# Fitting a minibinder to a putative molybdenum carrier

The surface this binder covers is built from two helices and their neighbouring loops, with hydrophobic side chains lying among charged and polar ones. It belongs to a putative molybdenum carrier from bacteria, and the binder is a 71-residue miniprotein.

Target sequence: MEGGKLKRVVSGGQTGVDRAALDAARAAGVPIGGWCPKGRWAEDGTIPESYPLQETPSADPLVRTTWNVRDSDGTLILHLGGPLRGGTAQTEKAARRLRKPCLVLALDRPADALAQEIAQWLKAQNIRVLNVAGPRESQAPGIYHRAYDVLTALFRVLAARSDG

Starting binder: SAKENFKKMLKLFEESEPSKDELGQFLKKHLRNLYKEIDEDPPQIYGIAKELLKTMLSDEDYEKLMKKVNN

Modelled complex:
């Protein structure tokens, strides 16, 4: 019997929020996956093979971004505040156009409060495959650790619910 | 051919009103990146390019564009 309703976390494998999502989910025993660009590239080099990501047919990162939205039940976007920019803004647009649930959260509150909000959203939208997106580390220094903390708190909330 | 259709689609998109705003500029960059890959598998890459436009443009703008491409 699997704990909770969440079956898998997917991301694009980029630094920052993407990598935090994969690392936190794997540490919590949640299966991970997702699409990455042809060549497995990210700003910190080739994505290690230990991340079970599939390559899209194109090296263009927007293809990977849109396929992760398309192939998930909903998309969670984490950022440091202000208007979404660049590829993160395009993730939100793709989710809207594809009529997929999308939750955008600024990481400006305690991890426990954010985790509860995300957990409620996952339940309300019946999300089993969660795509997680946000800025890469160079665009938002420090976001990896902040996203990691929030997602770790989320997985604790989800595990407690499935046990109880 | 898929390569000829992609080239036509890209030219028509670049000439269209939807290509002029921030989203359109972003899409032009990514379509050009895809076109550089077109010879690897022309039907597949053209299909992906169409999927991108369909995903990111409004239904109206996408249908207008594809009408011109297919005309």
């Amino acid at each position: 019997m699997e704990g909770g309703k969440l079956k898998r976390v997917v991301s694009g494998g980029q630094t920052g929020v993407d990598r935090a999502a994969l690392d936190a989910a794997r540490a919590a025993g949640v299966p991970i996956g997702g699409w990455c660009p042809k060549g497995r590239w990210a700003e910190d080099g080739t994505i290690p093979e230990s991340y079970p990501l599939q390559e899209t047919p194109s090296a263009d990162p927007l293809v990977r971004t849109t396929w992760n939205v398309r192939d998930s039940d909903g998309t969670l976007i984490l950022h440091l505040g202000g208007p979404l920019r660049g590829g993160t803004a395009q993730t939100e647009k793709a989710a809207r156009r594809l009529r997929k649930p999308c939750l955008v959260l600024a990481l400006d509150r305690p991890a426990d409060a954010l985790a509860q909000e995300i957990a409620q959203w996952l339940k309300a939208q019946n999300i089993r495959v969660l795509n997680v997106a946000g800025p890469r580390e160079s665009q938002a220094p420090g976001i990896y650790h902040r996203a990691y903390d929030v997602l770790t708190a989320l997985f604790r909330v989800l595990a407690a619910r499935s046990d109880g | 051919s898929a390569k000829e259709n992609f080239k036509k689609m890209l030219k028509l998109f670049e000439e269209s009103e939807p290509s002029k705003d921030e989203l359109g500029q972003f899409l032009k960059k990514h379509l050009r990146n895809l076109y550089k890959e077109i010879d690897e598998d022309p039907p597949q890459i053209y299909g992906i390019a169409k999927e991108l436009l369909k995903t990111m443009l409004s239904d109206e703008d996408y249908e207008k564009l594809m009408k011109k491409v297919n005309n």

All structures and outcomes here come from computational predictions of the interface, with nothing measured. Each round makes one edit to the running best.

## Binder helix 3 and the loop after it

Problem 1: Is predicted binding to the target worse or better with M56I?

Solution: Much worse. Binder Met56 rests against the target's Lys93 and Ala94, and its backbone hydrogen-bonds to Arg97. With isoleucine, no reliable complex emerges. Branching close to the backbone may fit poorly here.

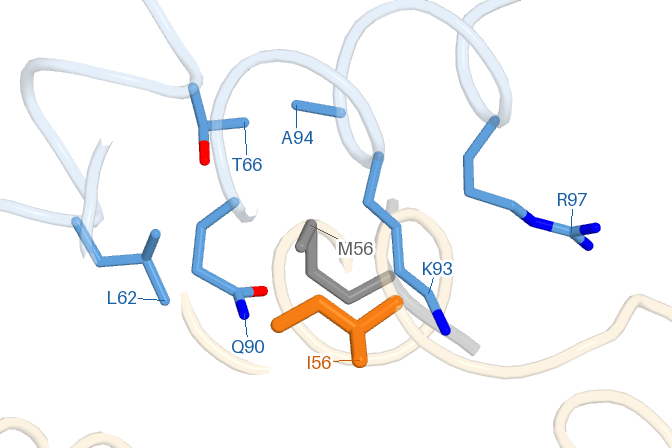
M56I near the target's Lys93, Ala94 and Arg97, with the old side chain gray, the new one orange and target residues blue. In every panel, a dashed line is a polar contact in that particular model; the text goes by what most predictions agree on, which may be fewer bonds.

Problem 2: What happens to modelled binding in the L57Q variant?

Solution: It likely drops sharply. Binder Leu57, in the loop, only grazes the target's Arg97, yet the variant cannot be placed with confidence. So slight a contact does not explain the loss.

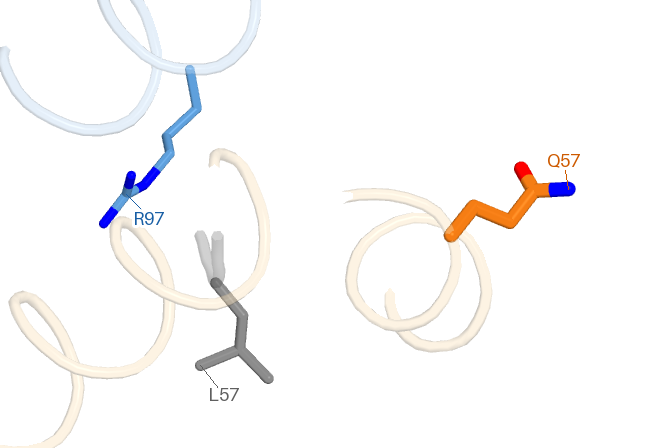
L57Q laid onto the earlier design's pose, beside the target's Arg97.

Problem 3: Is I48V expected to increase the binder's affinity?

Solution: No; a large decrease is expected. Binder Ile48 nestles against the target's Pro57, Val63 and Trp67. Valine, one carbon smaller, probably underfills this hydrophobic patch, though its placement is too uncertain to tell.

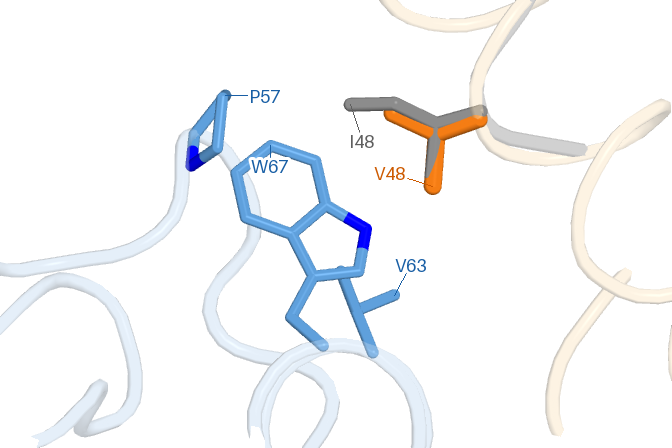
I48V laid onto the earlier pose, with the target's Pro57, Val63 and Trp67.

Problem 4: Would T55I change predicted binding relative to the running best?

Solution: Yes, it strengthens it, and the edit is kept. Binder Thr55 touches the target's Thr66, Ala94 and Leu98. Isoleucine loses Thr66, holds the others and adds a backbone hydrogen bond to Arg97. Replacing a hydroxyl with hydrocarbon plausibly suits these nonpolar neighbours.

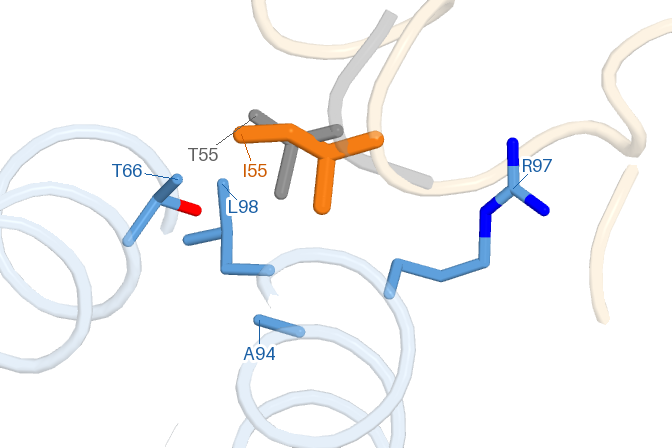
T55I among the target's Thr66, Ala94, Arg97 and Leu98.

Problem 5: Does M56Y make the binder stick better in the model?

Solution: No, predicted binding is far worse. Where binder Met56 lies against the target's Lys93 and Ala94, tyrosine yields no trustworthy arrangement. This version of the interface may struggle to accommodate a rigid ring.

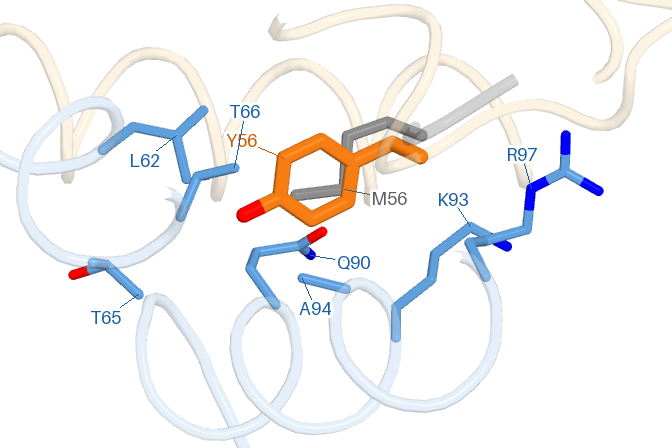
M56Y laid onto the earlier pose, near the target's Thr66, Gln90, Lys93 and Ala94.

Problem 6: Does L52F represent an improvement in predicted binding?

Solution: No, a large regression. Binder Leu52 meets the target's Leu62, Val63 and Thr66, while phenylalanine loses Val63. Both side chains are hydrophobic, so shape probably matters.

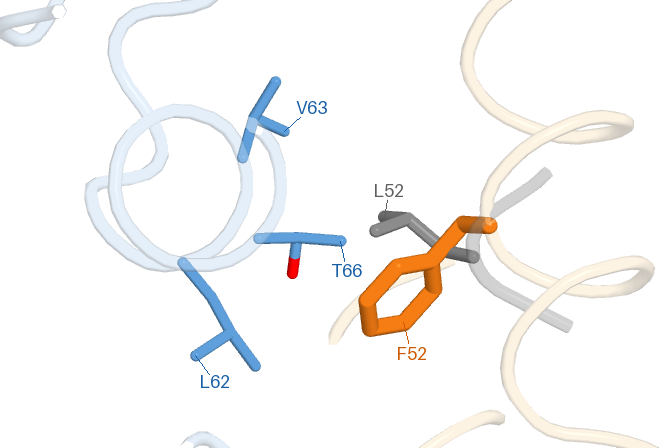
L52F with the target's Leu62, Val63 and Thr66.

Problem 7: Is computed binding worse or better with L57P?

Solution: Far worse. The backbone of binder Leu57 now hydrogen-bonds to the target's Arg97, and the proline variant has no dependable pose. Proline could distort the loop, but glutamine's similar result leaves the cause uncertain.

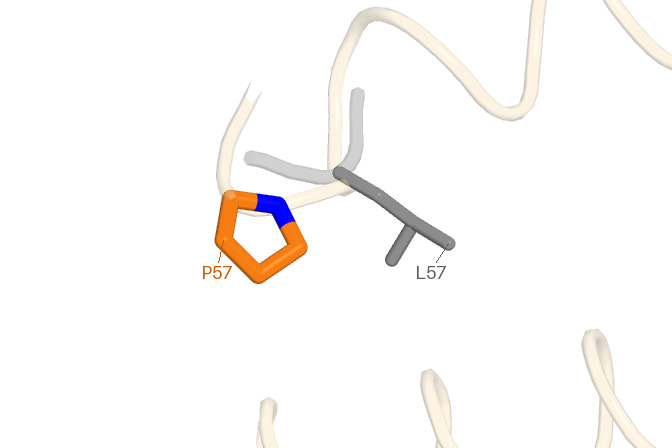
L57P laid onto the earlier pose, with no target residue close enough to draw.

## Binder helix 2

Problem 8: What happens to predicted binding in the L23S variant?

Solution: It likely goes up, and L23S joins the running best. Binder Leu23 leans on the target's Lys93, whereas serine hydrogen-bonds to it, a plausible better match for a charged partner. Elsewhere, binder Ile55 regains the target's Thr66, and binder Met56 reaches the target's Gln90.

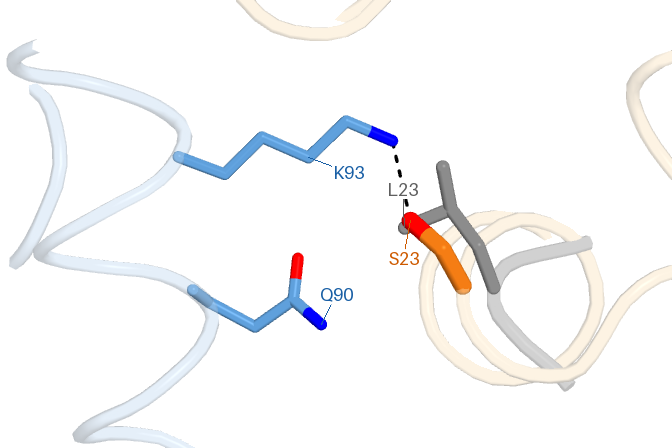
L23S beside the target's Gln90 and Lys93.

Problem 9: Is H30S expected to increase affinity?

Solution: Yes, an increase is expected, and the edit is carried forward. Binder His30 hydrogen-bonds to the target's Asp60 and presses against Asp60, Pro61 and Leu62. Serine keeps the hydrogen bond and the Leu62 contact, while binder Ser23 gains a hydrogen bond to the target's Gln90. Less bulk may let the helix settle better.

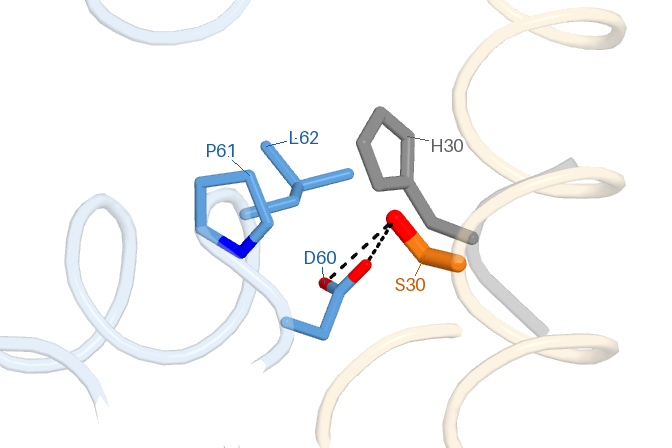
H30S with the target's Asp60, Pro61 and Leu62.

## Across both contact helices

Problem 10: Would I55M leave modelled binding any different?

Solution: No, essentially the same, so binder Ile55 stays. Methionine keeps the target's Thr66 and Leu98 but gives up Ala94 and the backbone bond to Arg97. Hydrophobic character may matter more here than exact shape.

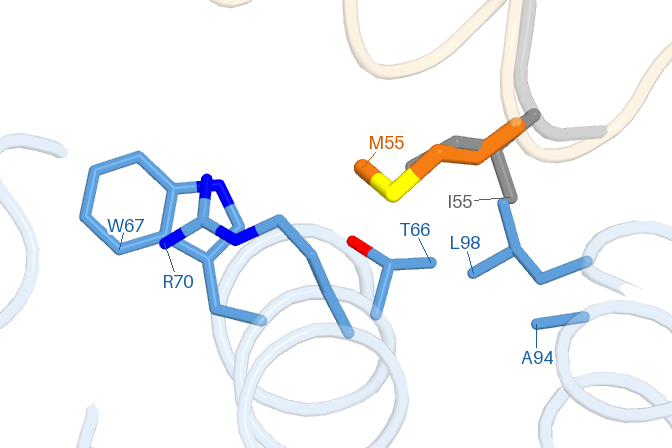
I55M near the target's Thr66, Ala94 and Leu98.

Problem 11: Does S30K make the binder stick better in the prediction?

Solution: No, it makes predicted binding much worse. Lysine replaces serine's hydrogen bond to the target's Asp60 with a salt bridge, and binder Phe26 gains the target's Leu62. However, Phe26 loses the target's Gly86, and binder Ser23 loses its bond to the target's Gln90. As with histidine, bulk may unseat the helix.

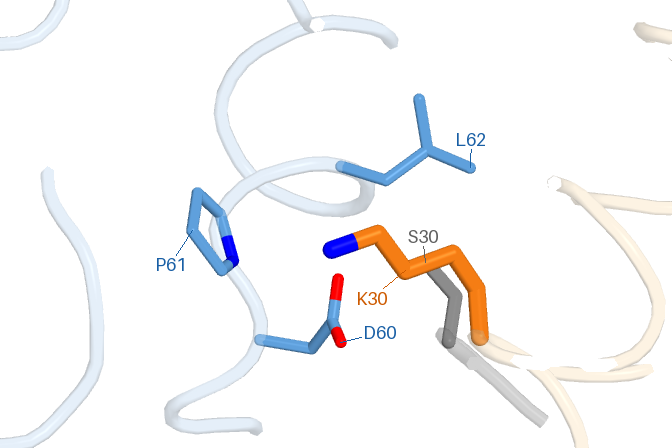
S30K with the target's Asp60, Pro61 and Leu62.

Problem 12: Does M56Y improve predicted binding on the current running best?

Solution: No; it is neither better nor worse, so binder Met56 stays. Tyrosine retains methionine's contacts with the target's Gln90, Lys93 and Ala94, adds Leu62 and hydrogen-bonds to Thr66, which binder Ile55 no longer touches. The contrast with round 5 suggests that the two serine edits together make the interface more forgiving.

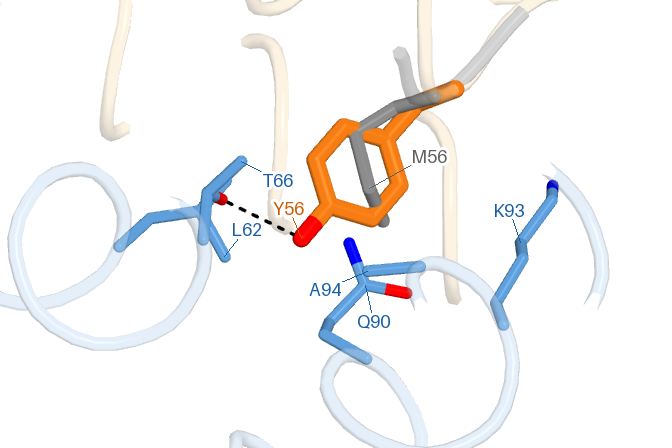
M56Y among the target's Leu62, Thr66, Gln90, Lys93 and Ala94.

Problem 13: Is predicted binding worse or better with E37Y?

Solution: Worse. Binder Glu37, on helix 2, hydrogen-bonds to the target's Ser58 and the backbone of Ala59. Tyrosine merely rests against the target's Lys38 and Ser58, and binder Asn33 loses its bond to the target's Asp60. This loop seems to favor a carboxylate over a ring.

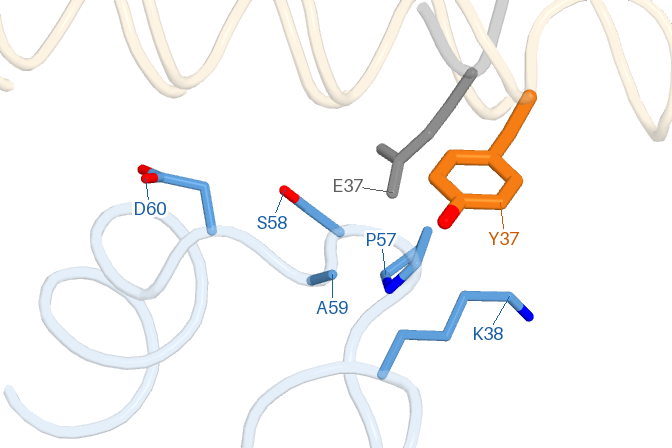
E37Y near the target's Lys38, Ser58, Ala59 and Asp60.

## Around the target's Arg97 and Gln90

Problem 14: What happens to modelled binding with L57Q in this background?

Solution: It likely stays put, and the edit is not kept. At binder position 57, leucine and glutamine both hydrogen-bond to the target's Arg97 through the backbone. The loss in round 2 may reflect a more fragile starting interface.

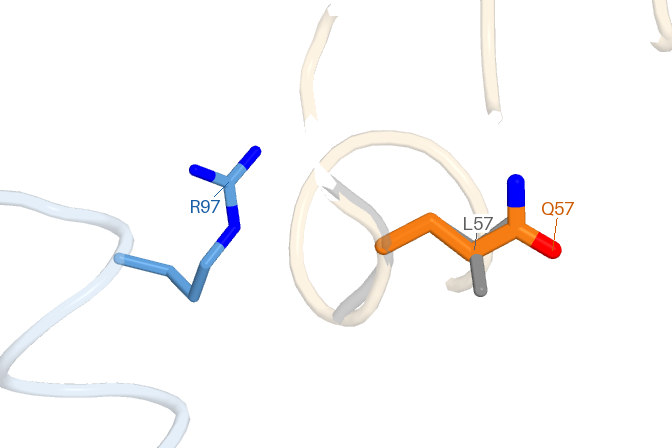
L57Q beside the target's Arg97.

Problem 15: Is K54I expected to increase affinity?

Solution: No; no real change is expected. Binder Lys54, on helix 3, only brushes the target's Arg97. The isoleucine variant forms a backbone hydrogen bond to it, and binder Phe26 picks up the target's Gly87, with no evident benefit.

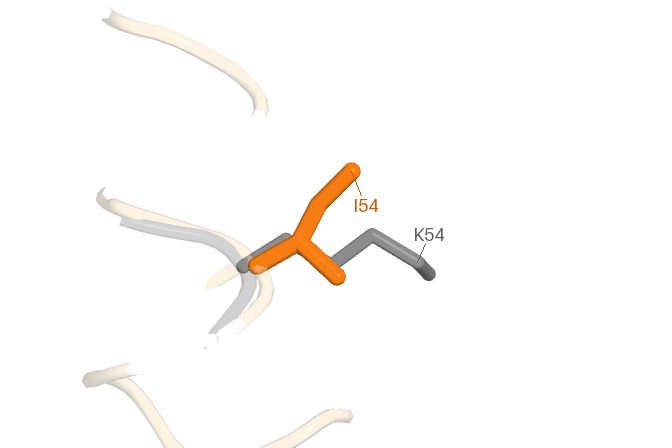
K54I, with no target residue close enough to draw.

Problem 16: Would K54H shift predicted binding from that of the running best?

Solution: No, essentially not, so binder Lys54 stays. Histidine also turns the faint contact with the target's Arg97 into a backbone hydrogen bond. Such different side chains faring alike suggests that they contribute little.

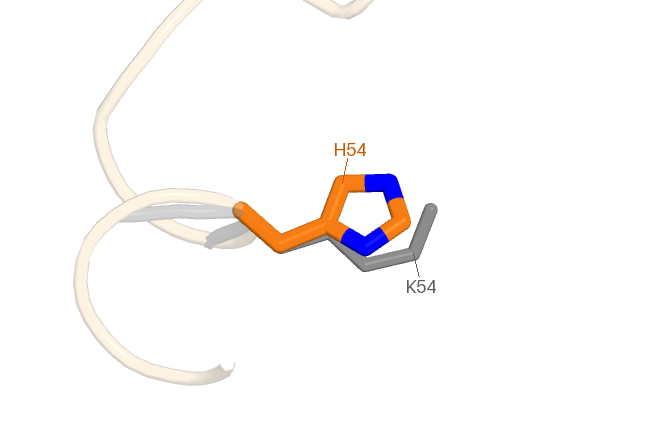
K54H, with no target residue near enough to show.

Problem 17: Does F26Q make the binder stick better in the model?

Solution: No, predicted binding stays roughly where it is, and binder Phe26 remains. Glutamine covers the target's Gly86 and Gln90 as the ring does, adding a hydrogen bond to Gln90. That bond may offset the lost hydrophobic surface.

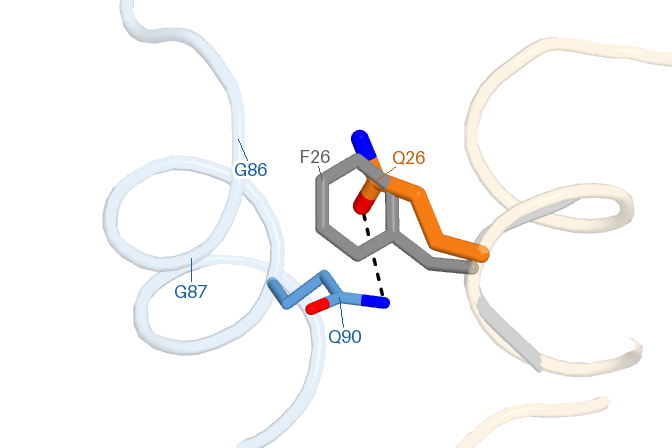
F26Q with the target's Gly86, Gly87 and Gln90.

## What this target wants

The best design carries T55I, L23S and H30S, and is predicted to bind far better than the start, with a confidently modelled interface.

Final binder: SAKENFKKMLKLFEESEPSKDESGQFLKKSLRNLYKEIDEDPPQIYGIAKELLKIMLSDEDYEKLMKKVNN

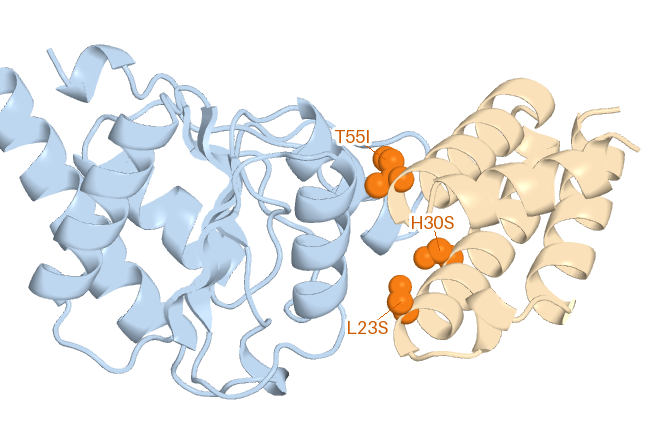
The final complex, with the target pale blue, the binder pale orange and side chains that differ from the start as orange spheres.

The predictions favor a closely fitted hydrophobic face on binder helix 3: Ile48 against the target's Pro57, Val63 and Trp67, Leu52 against Leu62 and Thr66, and isoleucine or methionine at binder position 55 against Leu98. Methionine is the most dependable choice tried at binder position 56.

On helix 2, they favor small hydrogen-bonding side chains, with binder Ser23 facing the target's Gln90 and Lys93, and binder Ser30 facing the target's Asp60. Binder Glu37 is best left to bond with the target's Ser58 and Ala59. Binder Glu40, Glu51 and Asp59 form salt bridges to the target's Lys38, Arg70 and Arg97 respectively, though no round tests them.

Binder positions 26 and 54 tolerate the changes tried, while Tyr56 and Gln57 are tolerated only in the later background. The predictions argue against lysine at binder position 30 and tyrosine at 37 and, from the early backgrounds alone, against valine at 48, phenylalanine at 52, isoleucine at 56 and proline at 57.